The starting design is a 121-residue nanobody modelled against the putative toxin RelG from Desulfobacteraceae. Every structure and binding outcome here is computed, and none is measured.

Target: MYRVSFTPVAAEMFHSLHPDIRKEIKAATKELYNNPWLGKHLEDCLASFYSLRVKRYRIIYKVDNEKRIVVVCAIGHRRDVYDVASELL

Starting nanobody: QVQLVESGGGLVQPGGSLRLSCAASGITSNVVGMGWYRQAPGKQRELVARSALDWLIEYADSVKGRFTISRDNDKSTVYLQMNSLKPEDTAVYYCNILTYDRGSRKVSESWGQGTQVTVSS

Here is the predicted structure of the unmutated complex.
């Protein structure tokens, strides 16, 4: 079972979301406790990140498999996935 | 270097209460989680409570309803309020902090040296 954590930036993005989508983001985040590999592994310069789909949004996260920790780094609209991940670089 | 100093441990009778504190210093990266673990002699270290966000809080089943984790964001201090203590709560309690460094994209884990809690008649 993995530990799930948020960066301050991701926490701010979460709090800015509409209440309806926040409930779904919470549920999707909690699925990462048991399976951190649910998200799509990003490619190329973004290969260190995963992207989990929640309706129009994406949860961008990293997995430290040695420590069994998931760090949610950002939450962004699906059409902005590369821009969100590039900001994390 | 992150340094964690636990305090508030001691000897207490069954049914008693203790409040543990963990003061963190030297933090240069984002704090992404804080928690308490415990280890009794001859046993593995186990989770007691951890908090990442106000809706991401975990408790061990054995302490639910009796223990409460809280934190003081301004001082990087985490607390564990322990009520209705039982002899099986006897252990060394360790503070744990997770930090994330955006530059290196690495998570770091830091541990305190521990504080003894003994619940005995």
């Amino acid at each position: 079972m993995y530990r799930v954590s948020f960066t301050p930036v991701a926490a701010e993005m979460f709090h800015s979301l509409h209440p309806d989508i926040r409930k779904e983001i919470k549920a999707a985040t909690k699925e990462l406790y048991n399976n951190p590999w649910l998200g799509k592994h990003l490619e190329d310069c973004l290969a260190s990140f995963y992207s989990l789909r929640v309706k129009r949004y994406r949860i961008i996260y990293k997995v430290d498999n040695e420590k069994r920790i998931v760090v949610v780094c950002a939450i962004g609209h699906r059409r902005d996935v590369y821009d969100v991940a590039s900001e994390l670089l | 270097q992150v340094q964690l100093v636990e305090s508030g441990g001691g000897l207490v009778q069954p049914g008693g209460s203790l409040r543990l504190s963990c003061a963190a210093s030297g933090i240069t990266s984002n704090v992404v989680g804080m928690g308490w673990y415990r280890q009794a002699p001859g046993k593995q270290r186990e989770l007691v409570a951890r908090s990442a966000l106000d809706w991401l809080i975990e408790y061990a089943d054995s302490v639910k309803g009796r223990f409460t984790i809280s934190r003081d964001n301004d001082k990087s201090t985490v607390y564990l309020q322990m009520n209705s203590l039982k002899p099986e709560d006897t252990a060394v309690y360790y503070c744990n902090i997770l930090t994330y460094d955006r530059g290196s994209r690495k998570v770091s884990e830091s541990w305190g040296q521990g504080t003894q809690v003994t619940v005995s008649s």

Numbering runs sequentially along each chain, without an antibody scheme. In CDR1, V32 hydrogen-bonds through its backbone to the target's S5, and N30 touches target P8. In CDR2, W55 and L56 cover a largely hydrophobic patch that includes the target's V4, F6, F14 and Y33. CDR3 lays L98, Y100 and V107 across the target's strands, reaches its C-terminus with R102 and R105, and forms a salt bridge from E109 to target R3.

## Mutant 1: L56R

The thing to know about L56R is that it greatly weakens the predicted interaction. Leucine nestles against the target's V4, F6 and Y33, whereas the arginine mutant finds no reliable pose. Burying a charge in this oily spot is probably costly.

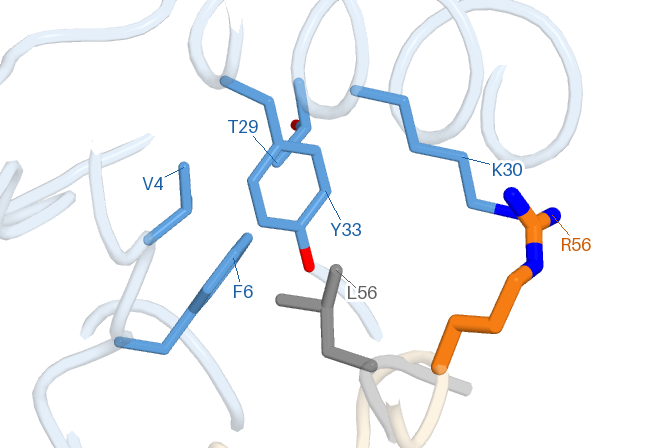
L56R laid onto the earlier pose, with the old side chain gray, the new one orange, and target residues including V4, F6 and Y33 blue. Throughout, dashed lines are the polar contacts of just the one model drawn; the discussion ignores those that don't recur across predictions.

## Mutant 2: A52Y and L56R

With A52Y and L56R, predicted binding suffers badly. A bulky ring replaces the alanine beside target S5, and the complex is again uncertain. L56R does that alone, so we learn little about the tyrosine.

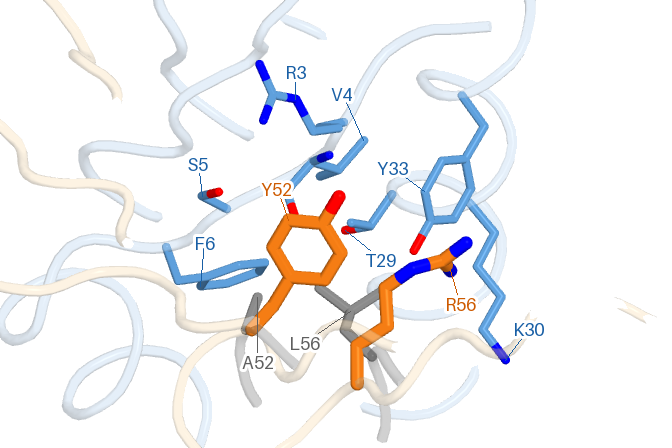
A52Y and L56R laid onto the earlier pose, near target S5, F6 and Y33.

## Mutant 3: L56M and R102K

The L56M and R102K mutant is predicted to bind far less favorably than the start. Methionine keeps leucine's partners and adds target T29. Lysine still touches target L88 but loses arginine's hydrogen bonds to the E87 and L88 backbone. Either swap could be responsible.

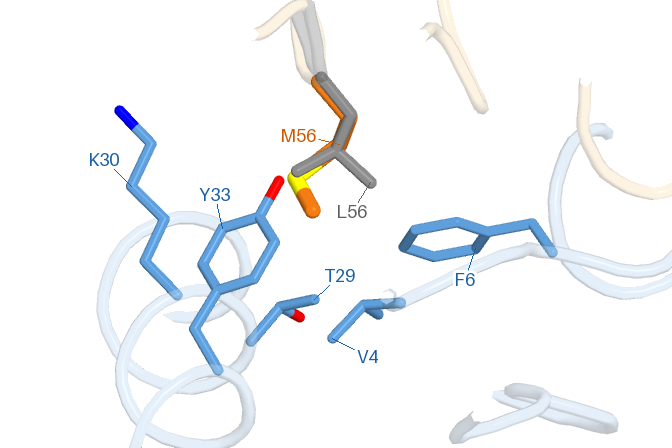
L56M among target V4, F6, T29 and Y33.

## Mutant 4: L56H

Against the target, L56H is predicted to perform far worse than the start. Histidine keeps the same neighbors and even hydrogen-bonds to target T29 and Y33, though some contacts elsewhere disappear. The new bonds may not repay the cost of pulling a polar ring out of water.

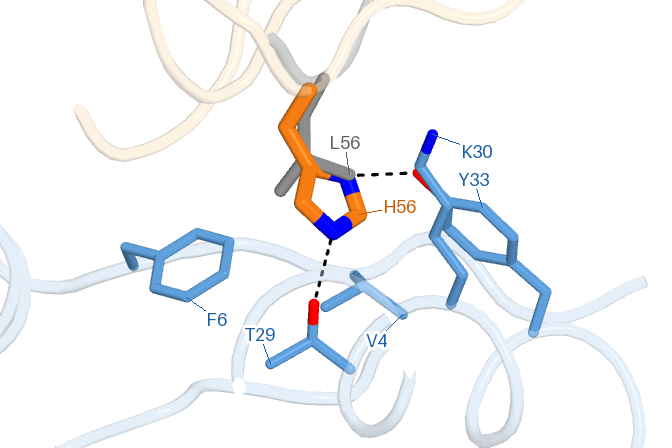
L56H beside target V4, F6, T29 and Y33.

## Mutant 5: R50P and L56G

Together, R50P and L56G sharply weaken the modelled interaction, leaving no dependable pose. Proline removes the side chain that meets target R3 and may distort the binder's backbone, while glycine offers nothing to fill leucine's place.

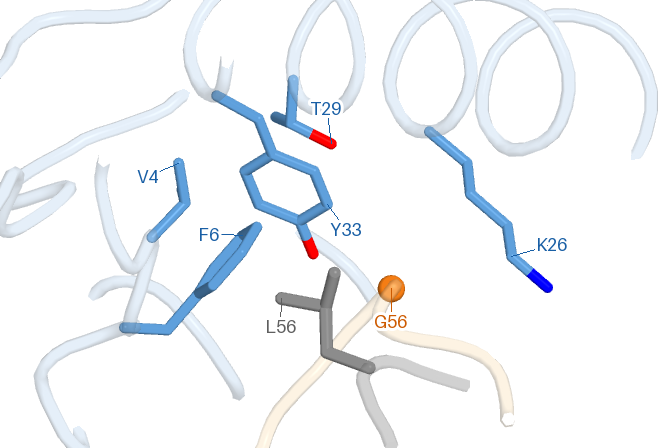
L56G with target V4, F6 and Y33.

## Mutant 6: N30L and E58L

With N30L and E58L, computed binding suffers heavily. Position 30 still meets target P8, and position 58 gives up only a glancing touch on target M1 and Y33. CDR3 loses contact with target F49 and C73, but the local changes hardly explain such a drop.

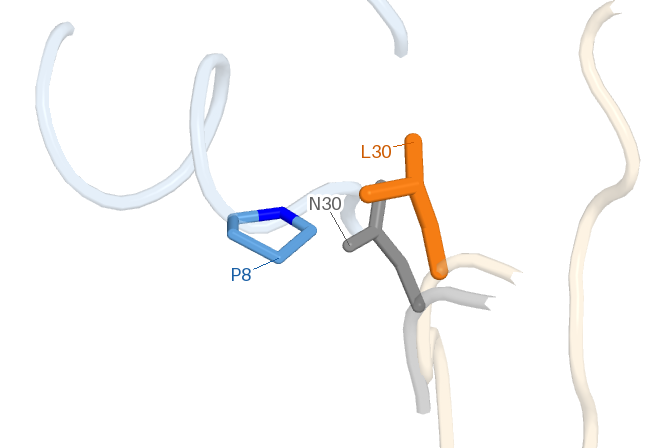
N30L next to target P8.

## Mutant 7: W55L

In complex with the target, W55L is predicted to bind less favorably than the start. Leucine keeps the target's F6 and F14 but trades K26, T29 and K30 for A11 and H15. The binder's V32 also loses its backbone hydrogen bond to target S5, so a shift in seating may contribute.

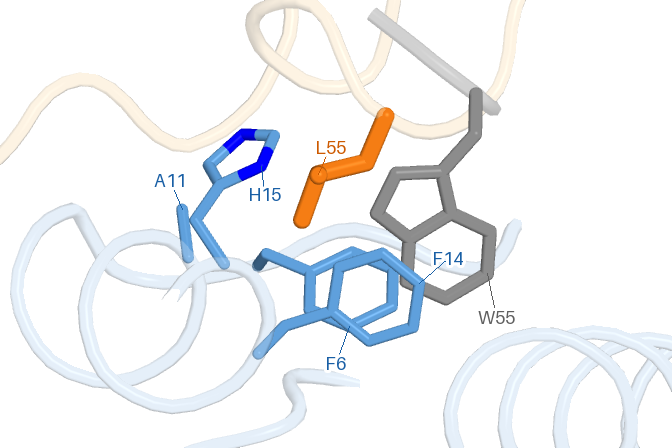
W55L near target F6, A11, F14 and H15, with the old binder laid onto the new pose.

## Mutant 8: E58M and L98W

The E58M and L98W mutant is predicted to perform far worse than the start, and its placement is uncertain. E58 only grazes the target, while L98 rests against target R3 and I69. Crowding by tryptophan is plausible, though neither swap is tested alone.

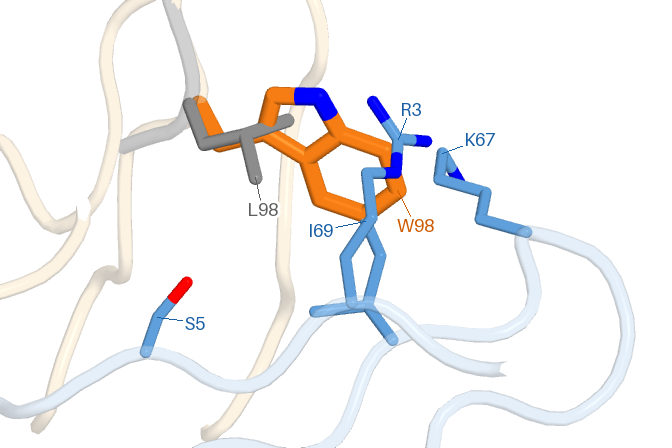
L98W laid onto the earlier pose, near target R3 and I69.

## Mutant 9: L98R and R102P

The thing to know about L98R with R102P is that the pair greatly weakens predicted binding. No convincing pose emerges. Arginine would put a positive charge beside the target's R3, and proline cannot reproduce R102's hydrogen bonds to the target's tail.

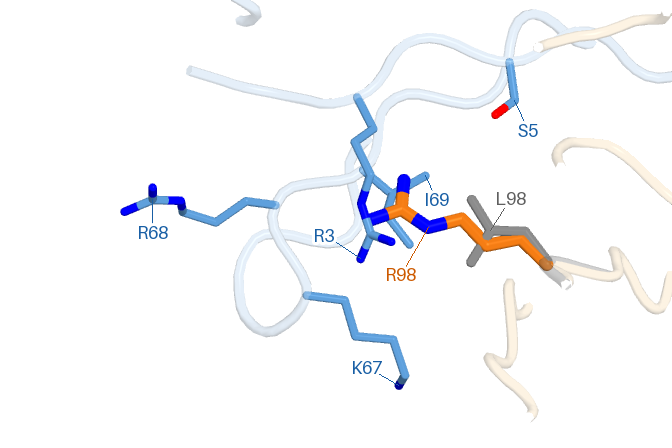
L98R laid onto the earlier pose, near target R3, K67 and I69.

## Mutant 10: N30S and Y100R

As for N30S and Y100R, modelled binding suffers severely, with no trustworthy pose. Serine shortens the side chain at target P8. Arginine replaces a ring lying on target K62, V71 and C73, where the lysine may repel it.

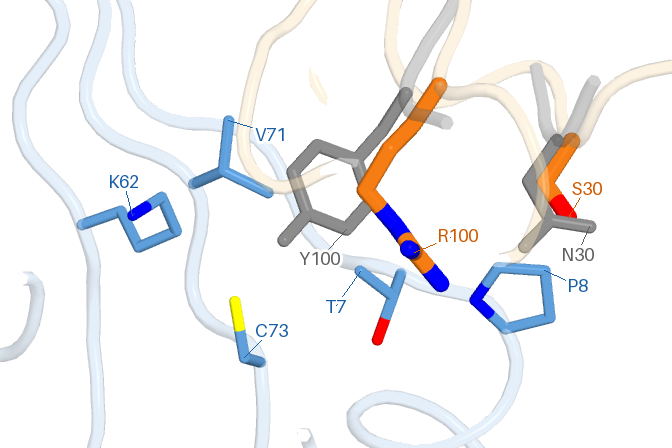
N30S and Y100R laid onto the earlier pose, near target P8, K62, V71 and C73.

## Mutant 11: N30D and R102Y

The N30D and R102Y mutant is predicted to bind more favorably than the start. Aspartate stays on target P8. Tyrosine exchanges arginine's bonds to the target's tail for a hydrogen bond to T7 and packing against T7 and L89, while the binder's R105 now bonds to the L89 backbone. The credit cannot be divided, and both swaps carry forward into the best design so far.

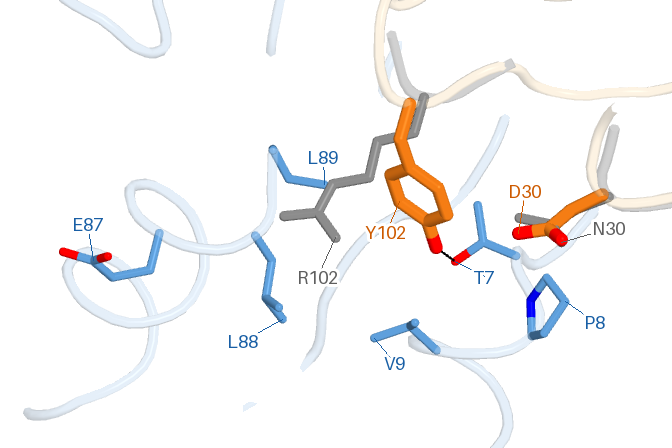
N30D and R102Y with target T7, P8, E87, L88 and L89.

## Mutant 12: D30R and Y102R

The D30R and Y102R mutant is expected to perform far worse than the best design so far. R102 leaves target T7 and recovers its original bonds, and R30 still touches target P8. Reversing the charge at position 30 may matter, but the contacts do not settle it.

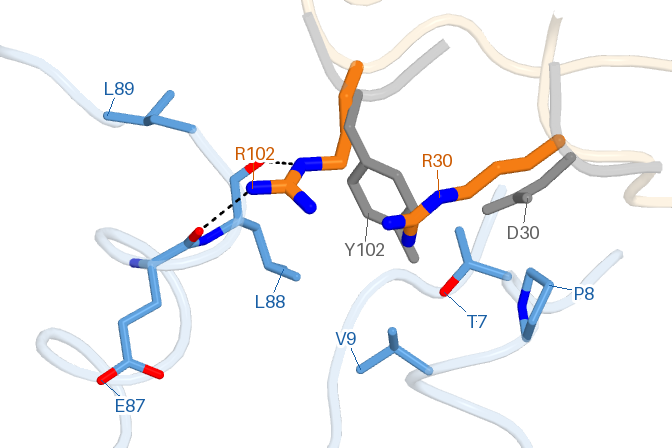
D30R and Y102R with target T7, P8, E87 and L88.

## Mutant 13: Y100W and Y102R

Together, Y100W and Y102R strengthen the predicted interaction. Tryptophan covers the same target residues as Y100 (T7, K62, V71 and C73), while position 102 loses its bond to T7 and has no lasting partner. The broader ring may fit this surface better, though it is not tested alone. This becomes the best design so far, carrying D30, W100 and the original R102.

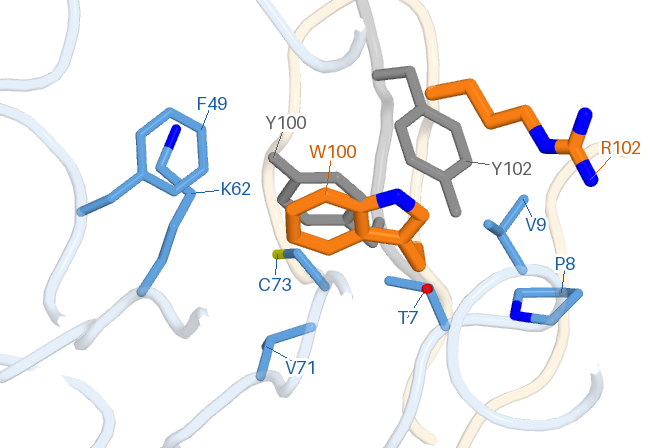
Y100W and Y102R with target T7, K62, V71 and C73.

## Mutant 14: V32K and R105K

With V32K and R105K, predicted binding suffers greatly and the pose becomes unreliable. Valine sits against target S5 and F6, where a long, charged lysine probably fits poorly. The other swap may also cost R105's bond to the target's L89 backbone.

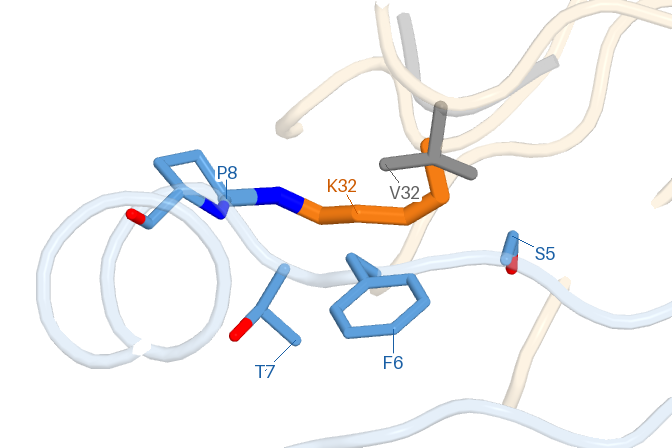
V32K beside target S5, F6, T7 and P8.

## Mutant 15: R102V and V107Q

The R102V and V107Q mutant is expected to bind far less favorably than the best design so far. Position 102 stays unengaged. Glutamine keeps target I69 and V71 and turns a contact with D64 into a hydrogen bond. A polar group may suit those hydrophobic neighbors poorly, or V102 may alter the loop.

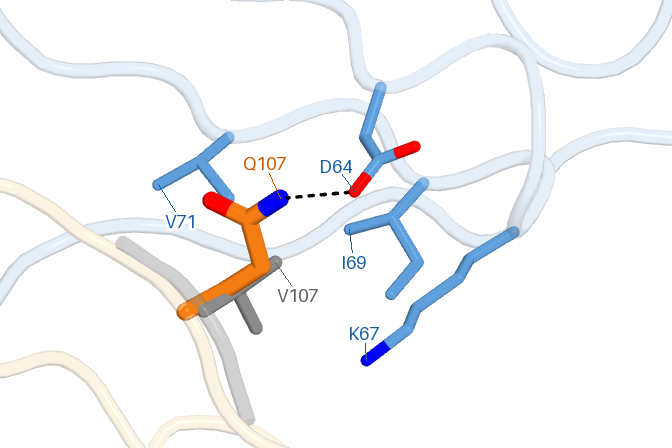
V107Q with target D64, I69 and V71.

## Mutant 16: W100L and R105K

Against the target, the W100L and R105K mutant is predicted to perform far worse than the best design so far. Leucine only skims target T7, V71 and C73, and lysine loses the hydrogen bond to target L89. Both replacements seem to lack the necessary reach.

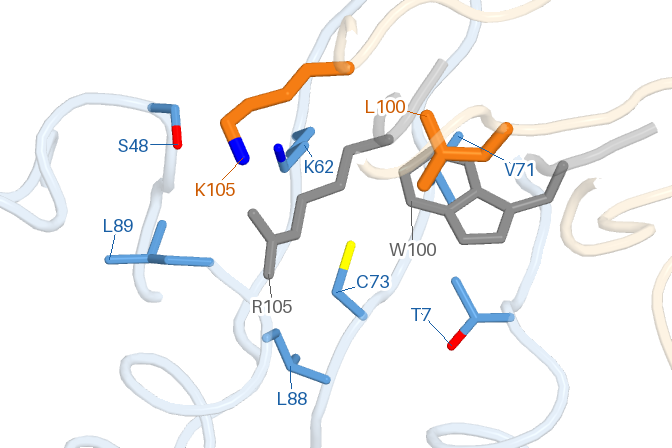
W100L and R105K with target T7, K62, V71, C73 and L89.

## Mutant 17: W55I

The thing to know about W55I is that it strengthens the predicted interaction, so it is kept. Isoleucine holds target F6 and F14, trades T29 for A11, and meets K26 through a backbone hydrogen bond. The binder's V32 replaces its bond to target S5 with a backbone-to-backbone bond to F6. Leucine, which is the same size, lost the S5 bond without that replacement. Side-chain branching may explain the difference, although the two swaps start from different designs.

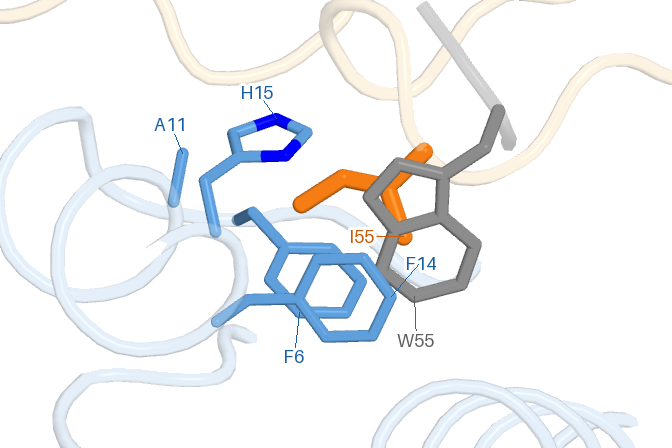
W55I near target F6, A11, F14 and H15, with the old binder laid onto the new pose.

## What this target wants

The best design overall carries N30D, W55I and Y100W, and its predicted binding is far better than the start's.

Final nanobody: QVQLVESGGGLVQPGGSLRLSCAASGITSDVVGMGWYRQAPGKQRELVARSALDILIEYADSVKGRFTISRDNDKSTVYLQMNSLKPEDTAVYYCNILTWDRGSRKVSESWGQGTQVTVSS

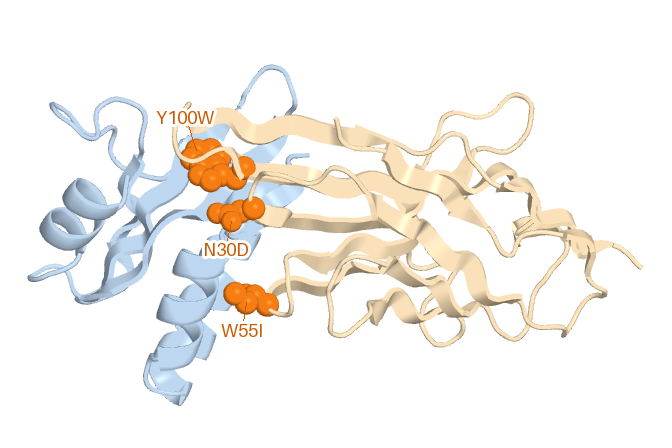
The final complex, with the target pale blue, the binder pale orange, and N30D, W55I and Y100W as orange spheres.

The predictions favor compact hydrophobic side chains around the target's F6: valine at binder position 32, leucine at 53 and 56, and isoleucine at 55. Position 56 looks especially demanding, since arginine and histidine each do great harm alone. Over the target's I69, V71 and C73, they favor a broad aromatic ring at 100, flanked by aliphatic residues at 98 and 107.

Charged residues surround this core. The favored binder has aspartate at 30, R105 bonding to the target's C-terminal backbone, and E109 paired with target R3, although E109 is never varied. Both arginine and tyrosine at 102 appear in improved designs.

The predictions discourage charged or polar side chains at 32, 56, 98, 100 and 107, extra bulk at 98, and a smaller residue at 100, though outside position 56 that evidence comes from paired swaps. On this target, a close hydrophobic fit appears to be worth more than an added side-chain hydrogen bond.